Engineer: The target is the IprA winged helix-turn-helix domain-containing protein from Klebsiella: MNSQLRYSRHIYLRTQETSSIGLISINEAHKIIAEQQLWENVTRLLEYSSAKVYAHCFKVSKLSCYEIIVHQLIELNNEPEAIKNKITAANYILSRTFLSRSGVMRTLAKLKQLGAIQLHRGILVTMNQLPPSLKLSE

The starting nanobody is: EVQLLESGGGEVQPGGSLRLSCAASGFTISDYDMHWYRQAPGKQREWVSTIREGGTLLYAESVKGRFTISRDNAKNTLYLQMSSLRAEDTAVYYCARNGGYYMIALVWGQGTLVTVKP

Predicted starting complex, target first:
């Protein structure tokens, strides 16, 4: 709901916490950017944003399902408390990856069985040492 | 050098109360999620309670309503107030801190023994 105006109809912004945002028309933004000589700064922001998206996609495409889940659990463990309290580990992973629900659920169940993670009503409470690989039997 | 030192364990009758303390050094307790675990003889270590850095309290169902986790930021100490103790609460109780982004594993104290004598 509180998304910033974006240039593309396929790109949406979501705040992670309560935030104040400012909105201006694209014509007004272009005028300000030109008047204050900010095109280089806009270019640097685009370069940065593109590099982050590319690195994420490249990293995800080279990893096994287990490695993807581990990276997502590490990210979840470092999220602000408001996010950690609201979203289950399974939903966090599913909303950020293309992994199947059944594969995610099996992996989380195995990690819980091994004591590598603690879940309470699906919420990640603790993370202990995660094994470098995980063999899901057959 | 991060250290966690539990104290306050001992023997108690069923229905009794104890307060466990965990003195933290080498870090600020309010910057981390802090946990209590316990391990009964012959059993796996099990989660008991958590206080998140922002103050959210979480309890295992087996202790909810009987145990209260808290902290004193001025003393850098984590507490577990245990009441209505039962024989199945007999265990070594461990204090633990989240490992953070660069260190995944929990940081553990040495434990303090709680015995509920029938």
């Amino acid at each position: 709901m509180n998304s910033q105006l974006r240039y593309s109809r396929h790109i949406y912004l979501r705040t992670q916490e309560t935030s104040s945002i400012g909105l201006i028309s694209i014509n007004e933004a272009h005028k300000i950017i030109a008047e204050q000589q900010l095109w280089e700064n806009v270019t640097r922001l685009l370069e940065y944003s593109s590099a982050k998206v590319y690195a994420h996609c490249f990293k995800v495409s080279k990893l096994s399902c287990y490695e993807i889940i581990v990276h997502q659990l590490i990210e979840l463990n470092n999220e602000p408390e408001a996010i950690k309290n609201k979203i289950t580990a399974a939903n966090y992973i599913l909303s950020r990856t293309f992994l199947s629900r059944s594969g995610v659920m099996r992996t989380l169940a195995k990690l819980k069985q091994l004591g590598a993670i603690q879940l309470h009503r699906g919420i990640l409470v603790t993370m202990n040492q995660l094994p470098p690989s995980l063999k899901l039997s057959e | 050098e991060v250290q966690l030192l539990e104290s306050g364990g001992g023997e108690v009758q069923p229905g009794g109360s104890l307060r466990l303390s965990c003195a933290a050094s080498g870090f600020t307790i309010s910057d981390y999620d802090m946990h209590w675990y316990r391990q009964a003889p012959g059993k796996q270590r099990e989660w008991v309670s958590t206080i998140r850095e922002g103050g959210t309290l979480l309890y295992a169902e087996s202790v909810k309503g009987r145990f209260t986790i808290s902290r004193d930021n001025a003393k850098n100490t984590l507490y577990l107030q245990m009441s209505s103790l039962r024989a199945e609460d007999t265990a070594v109780y461990y204090c633990a801190r989240n490992g953070g982004y660069y260190m995944i594993a929990l940081v553990w104290g040495q434990g303090t023994l709680v015995t509920v004598k029938p």

Numbering is sequential along each chain, with no antibody scheme. Where is the site?

Analyst: The binder's CDR1, CDR2 and framework cover a target strand around Val125 and Thr126. CDR2 also meets the target's helical Glu81, Lys84 and Asn85, while CDR3 reaches from target Ile74 and Asn78 to the loop at Gln129. All structures and outcomes here are computational estimates, not measurements.

Engineer: What does R52T do in CDR2?

Analyst: Predicted affinity is lower. Binder Arg52 lies against target Glu81 and Lys84 and hydrogen-bonds to target Asn85 and the Leu124 backbone. Threonine is probably too short to do this, though the mutant cannot be placed reliably.

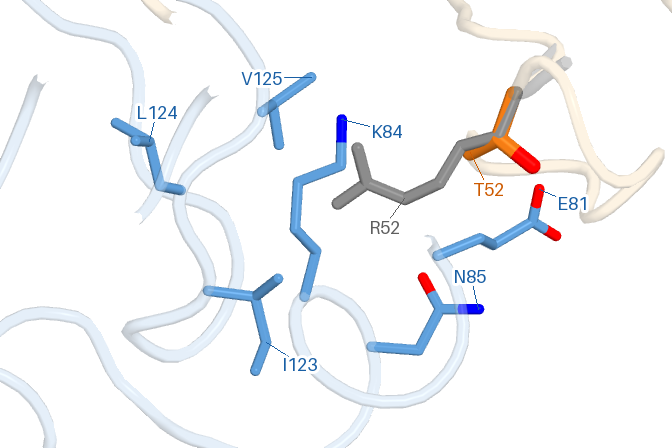
R52T overlaid on the earlier pose near target Glu81, Asn85 and Leu124, with the old side chain gray, the new orange and target residues blue. These views use one predicted model apiece and draw its polar contacts as dashes; the text counts only contacts that most of the models share.

Engineer: And M103P with A105Q, in CDR3?

Analyst: A large predicted gain makes this the incumbent. Binder position 103 has no stable contact either way, and 105 still rests on target Gln129. Binder Asn98 and the Gly100 backbone gain hydrogen bonds to target Asn77 and Asn78 respectively, while binder Leu106 loses its backbone bond to target Asn128. The loop may settle differently, but neither replacement can be credited alone.

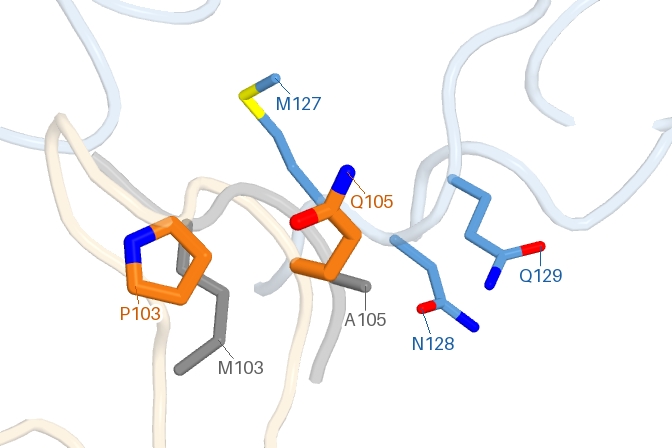
M103P and A105Q with target Met127, Asn128 and Gln129.

Engineer: What about G54N with G55K, in CDR2?

Analyst: That mutant is far less likely to bind, by the model. Binder Gly54 bonds through its backbone to target Glu81, which binder Gly55 only grazes. The turn may need glycine's flexibility, but there is no dependable mutant pose to check.

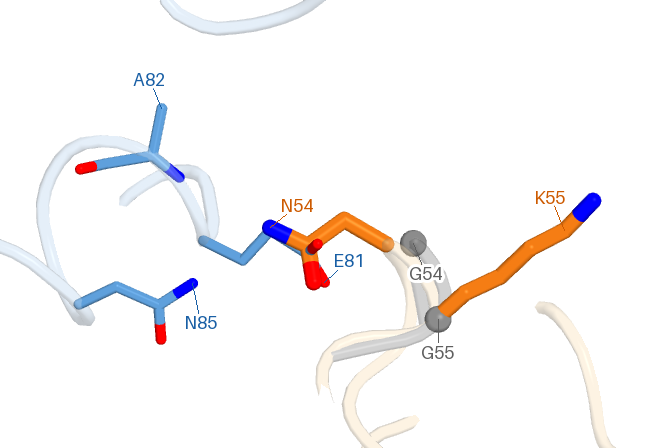
G54N and G55K overlaid on the earlier pose near target Glu81 and Asn85.

Engineer: How does Y101D fare in CDR3?

Analyst: It is expected to reduce affinity. Binder Tyr101 lies against target Ile74, Glu75 and Asn78, hydrogen-bonding to that glutamate. Aspartate holds no contact, plausibly being short and repelled by the acid. CDR3 also trades its bonds to target Asn77 and Asn78 for bonds to target Asn128 and Gln129.

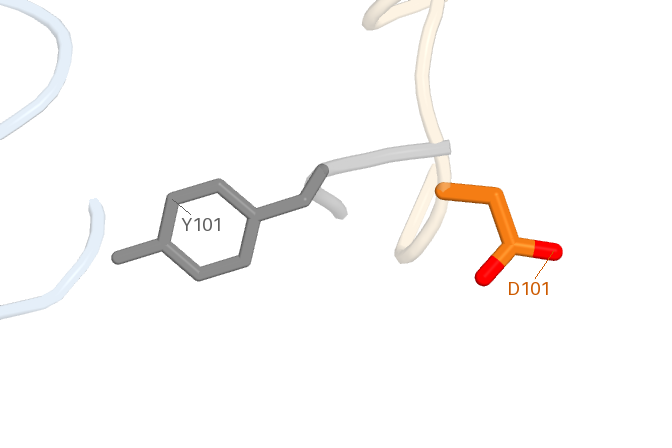
Y101D with the old binder overlaid on the new pose and no target residue close enough to draw.

Engineer: Take H35M in CDR1 with G100Q in CDR3.

Analyst: The pair gives a predicted loss. Binder His35 touches target Val125 and Thr126, whereas methionine keeps only the latter. Binder Gln100 merely brushes the helix where glycine made a hydrogen bond, and binder Gln105 leaves target Gln129. New bonds to target Met127 and Asn128 apparently do not compensate.

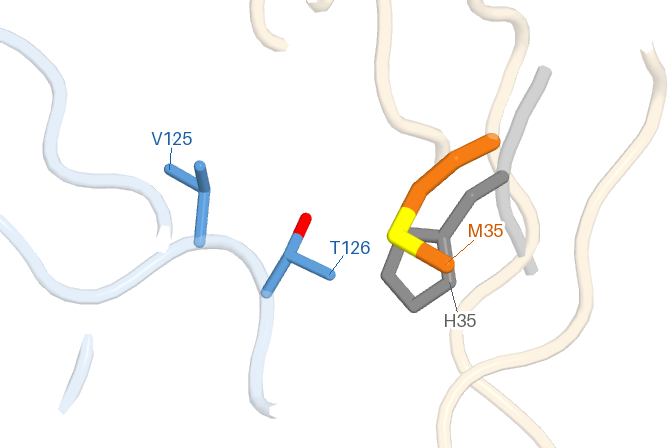
H35M with target Val125 and Thr126.

Engineer: And G54K with Y101S?

Analyst: Predicted affinity is much lower. Binder Lys54 keeps the backbone bond to target Glu81 and leans against it. Binder Ser101 bonds to target Asn78 but lacks the ring's packing. The bonds from binder Asn98 and Gly100 vanish, as does binder Tyr37's packing against target Thr126. Either replacement could be responsible.

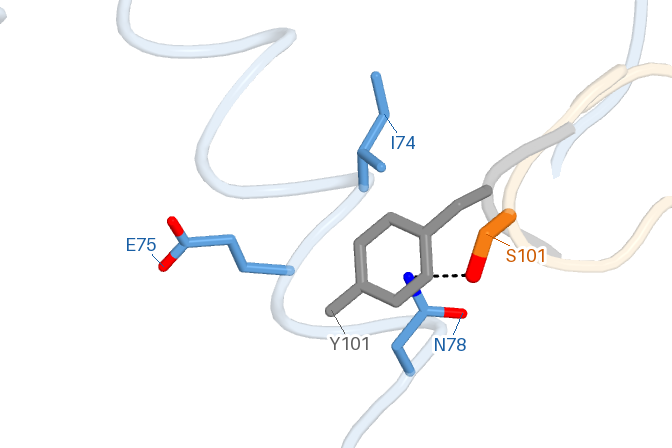
Y101S with target Ile74, Glu75 and Asn78.

Engineer: What if R52Q comes with L106N in CDR3?

Analyst: The predicted loss is large, and the pose is uncertain. Glutamine lacks arginine's reach and charge, while asparagine puts a polar group where binder Leu106 meets target Thr126 and Asn128. Both could matter.

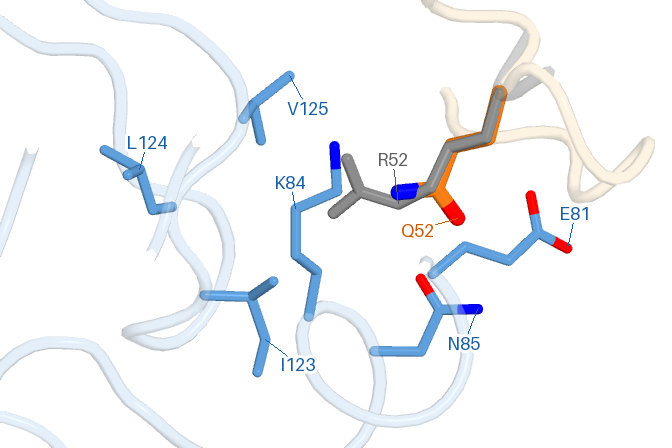
R52Q overlaid on the earlier pose near target Glu81, Lys84 and Asn85.

Engineer: How about T56H in CDR2 with Q105L?

Analyst: By the model, binding is less likely. Binder Thr56 hydrogen-bonds to target Glu81 and Asn85; histidine touches both but bonds only to the glutamate, through its backbone. Binder Leu105 shifts from target Gln129 to Met127 and Asn128. CDR3 gains contacts along that target loop but loses some with target Ile74, Glu75 and Asn78, perhaps a poor exchange.

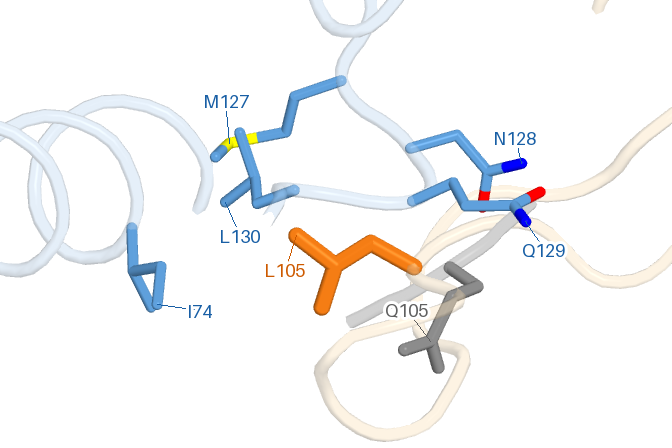
Q105L with target Ile74 and Met127 through Leu130.

Engineer: What happens with Y32A in CDR1?

Analyst: Predicted affinity is lower. Neither side chain holds a target contact, and although binder Gly100 loses its bond to target Asn78, the contacts do not show why.

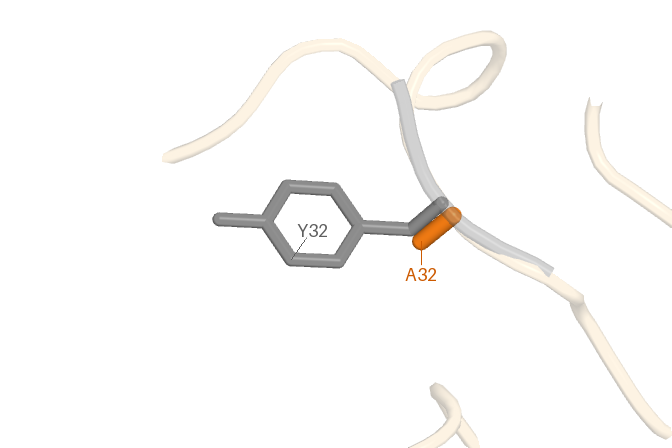
Y32A, with no target residue close enough to draw.

Engineer: And Y102R in CDR3?

Analyst: This too is expected to reduce affinity. Neither residue engages the target steadily, yet binder Gly100's bond goes again, suggesting an indirect effect on loop shape.

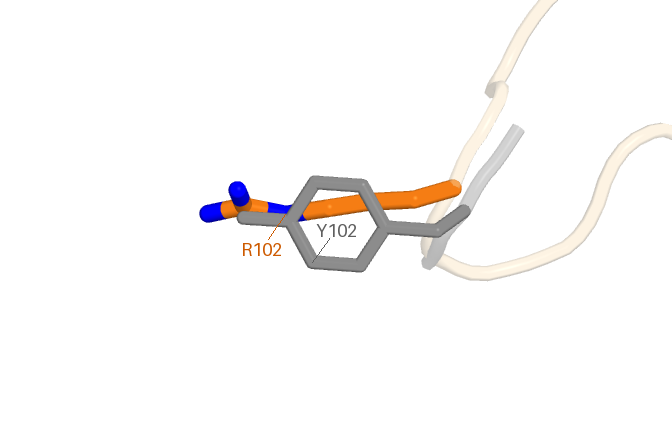
Y102R, with no target residue within drawing range.

Engineer: What does L106Y do?

Analyst: It brings a large predicted loss. The ring may be too bulky for leucine's place against target Thr126 and Asn128, though no trustworthy pose emerges.

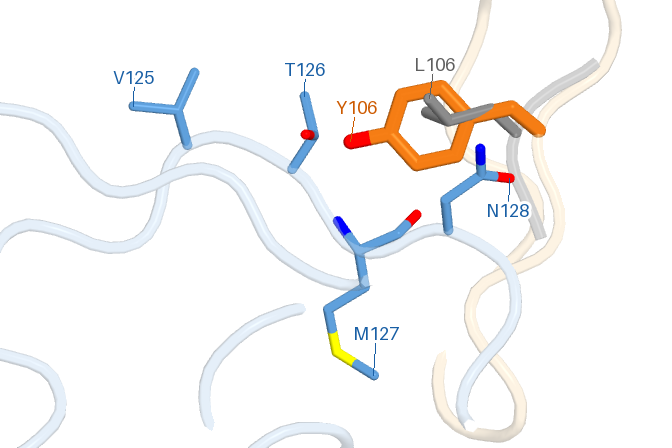
L106Y overlaid on the earlier pose near target Thr126 and Asn128.

Engineer: How does Q105H compare?

Analyst: Predicted affinity is essentially unchanged, so the incumbent stays. Histidine rests against target Gln129 much as glutamine does.

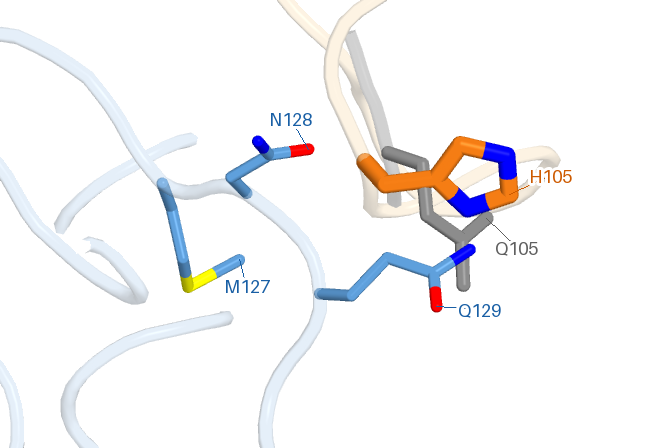
Q105H with target Met127, Asn128 and Gln129.

Engineer: And Q105R?

Analyst: That is a predicted loss. Arginine keeps the contact with target Gln129 and adds a hydrogen bond, but binder Leu58 leaves target Val125 and binder Gly100 loses its bond. Those costs seem to outweigh the addition.

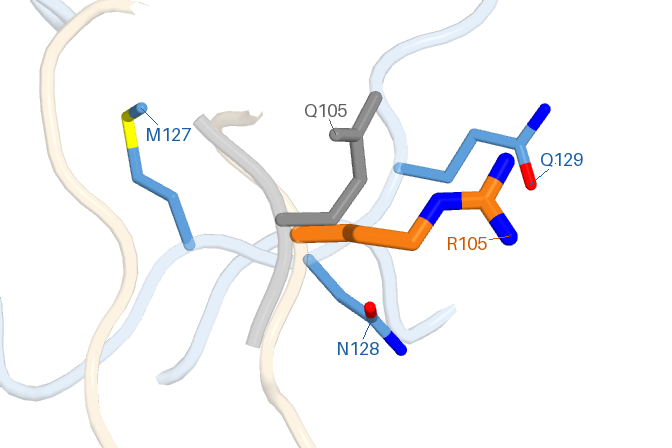
Q105R with target Met127, Asn128 and Gln129.

Engineer: What about L58M in CDR2?

Analyst: The mutant is about as likely to bind, by the model, and leucine stays. Both hydrophobic side chains cover target Val125.

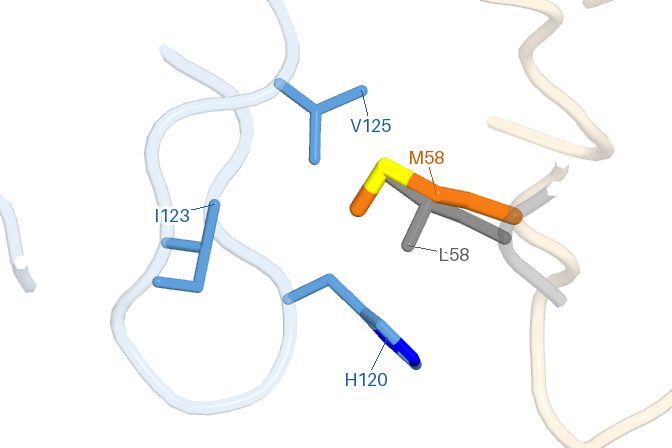
L58M with target His120, Ile123 and Val125.

Engineer: How does H35F fare?

Analyst: It is expected to reduce affinity sharply. Phenylalanine still touches target Val125 and Thr126, but binder Arg52, Leu58 and Gly100 lose contacts with target Lys84, Val125 and Asn78 respectively. The larger, nonpolar ring may disturb how the binder sits.

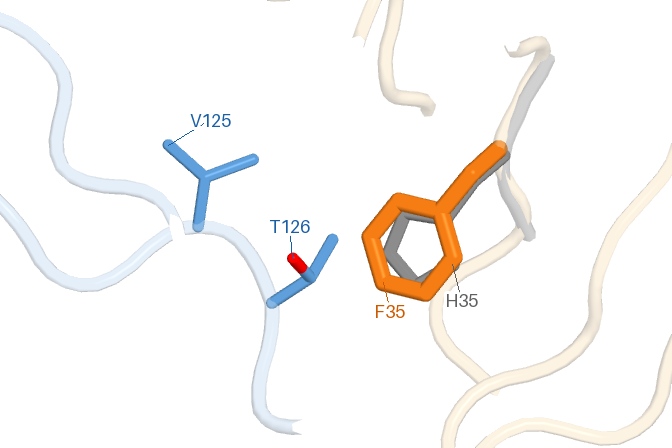
H35F with target Val125 and Thr126.

Engineer: And E53R in CDR2?

Analyst: Predicted affinity is higher, and this mutant becomes the incumbent. Both residues only skim target Glu81, so the likely benefit is swapping charge repulsion for attraction, even though binder Asp33 now sits near that same acid.

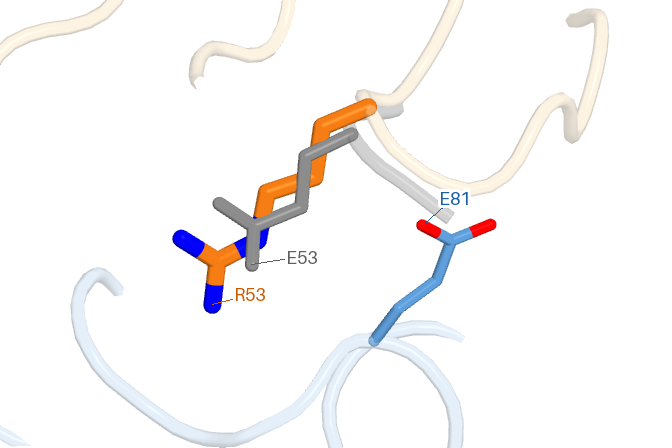
E53R with target Glu81.

Engineer: What does I104Y do in CDR3?

Analyst: It is expected to enhance affinity and is kept. In the incumbent, binder Ile104 touches only target Ile74. Tyrosine also reaches target Met127 and Leu130 and hydrogen-bonds to the latter's backbone. Its ring appears to span this hydrophobic patch, with the hydroxyl well suited to a polar edge.

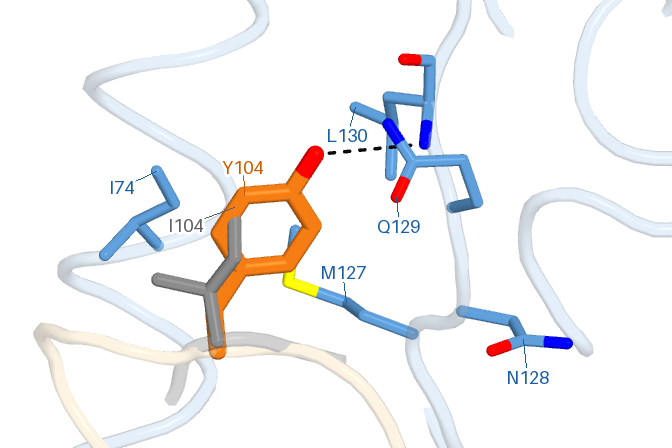
I104Y with target Ile74, Met127 and Leu130.

Engineer: Which design is best overall?

Analyst: The one carrying E53R, M103P, I104Y and A105Q, with a confidently modelled interface and much higher predicted affinity than the start: EVQLLESGGGEVQPGGSLRLSCAASGFTISDYDMHWYRQAPGKQREWVSTIRRGGTLLYAESVKGRFTISRDNAKNTLYLQMSSLRAEDTAVYYCARNGGYYPYQLVWGQGTLVTVKP

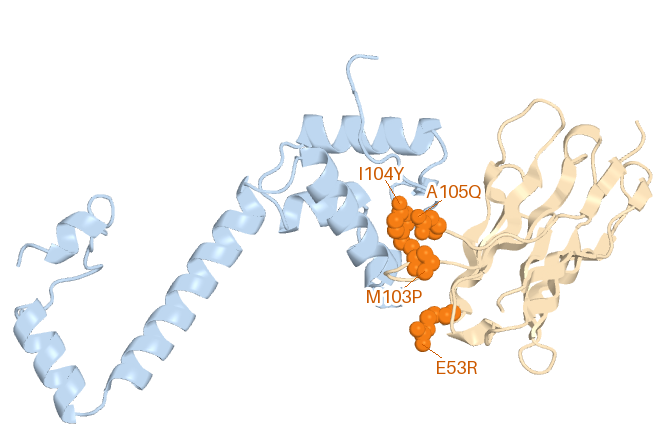
The final complex, with the target pale blue, the binder pale orange and side chains that differ from the start as orange spheres.

Engineer: So what does this target want from a binder?

Analyst: The predictions favor a close fit over target Val125 and Thr126, supplied by binder His35, Tyr37, Trp47 and Leu106, with leucine or methionine at 58. Around target Glu81 and Asn85, they favor the binder's long Arg52, hydrogen-bonding Thr56 and a positive residue at 53, while binder Asp33 pairs with target Lys84.

In CDR3 they favor tyrosines at 101 and 104 against target Ile74, and binder Pro103 together with glutamine or histidine at 105. The bond from binder Gly100 to target Asn78 disappears in many of the less favored mutants, so a loop shape that preserves it seems valuable.

They disfavor shortening binder residues 52 or 101, enlarging 35 or 106, and placing arginine at 105. Replacing the binder's glycines at 54 and 55 looks risky, although that evidence comes only from paired replacements. Binder Tyr32 and Tyr102 also appear worth keeping, despite having no stable contact with the target.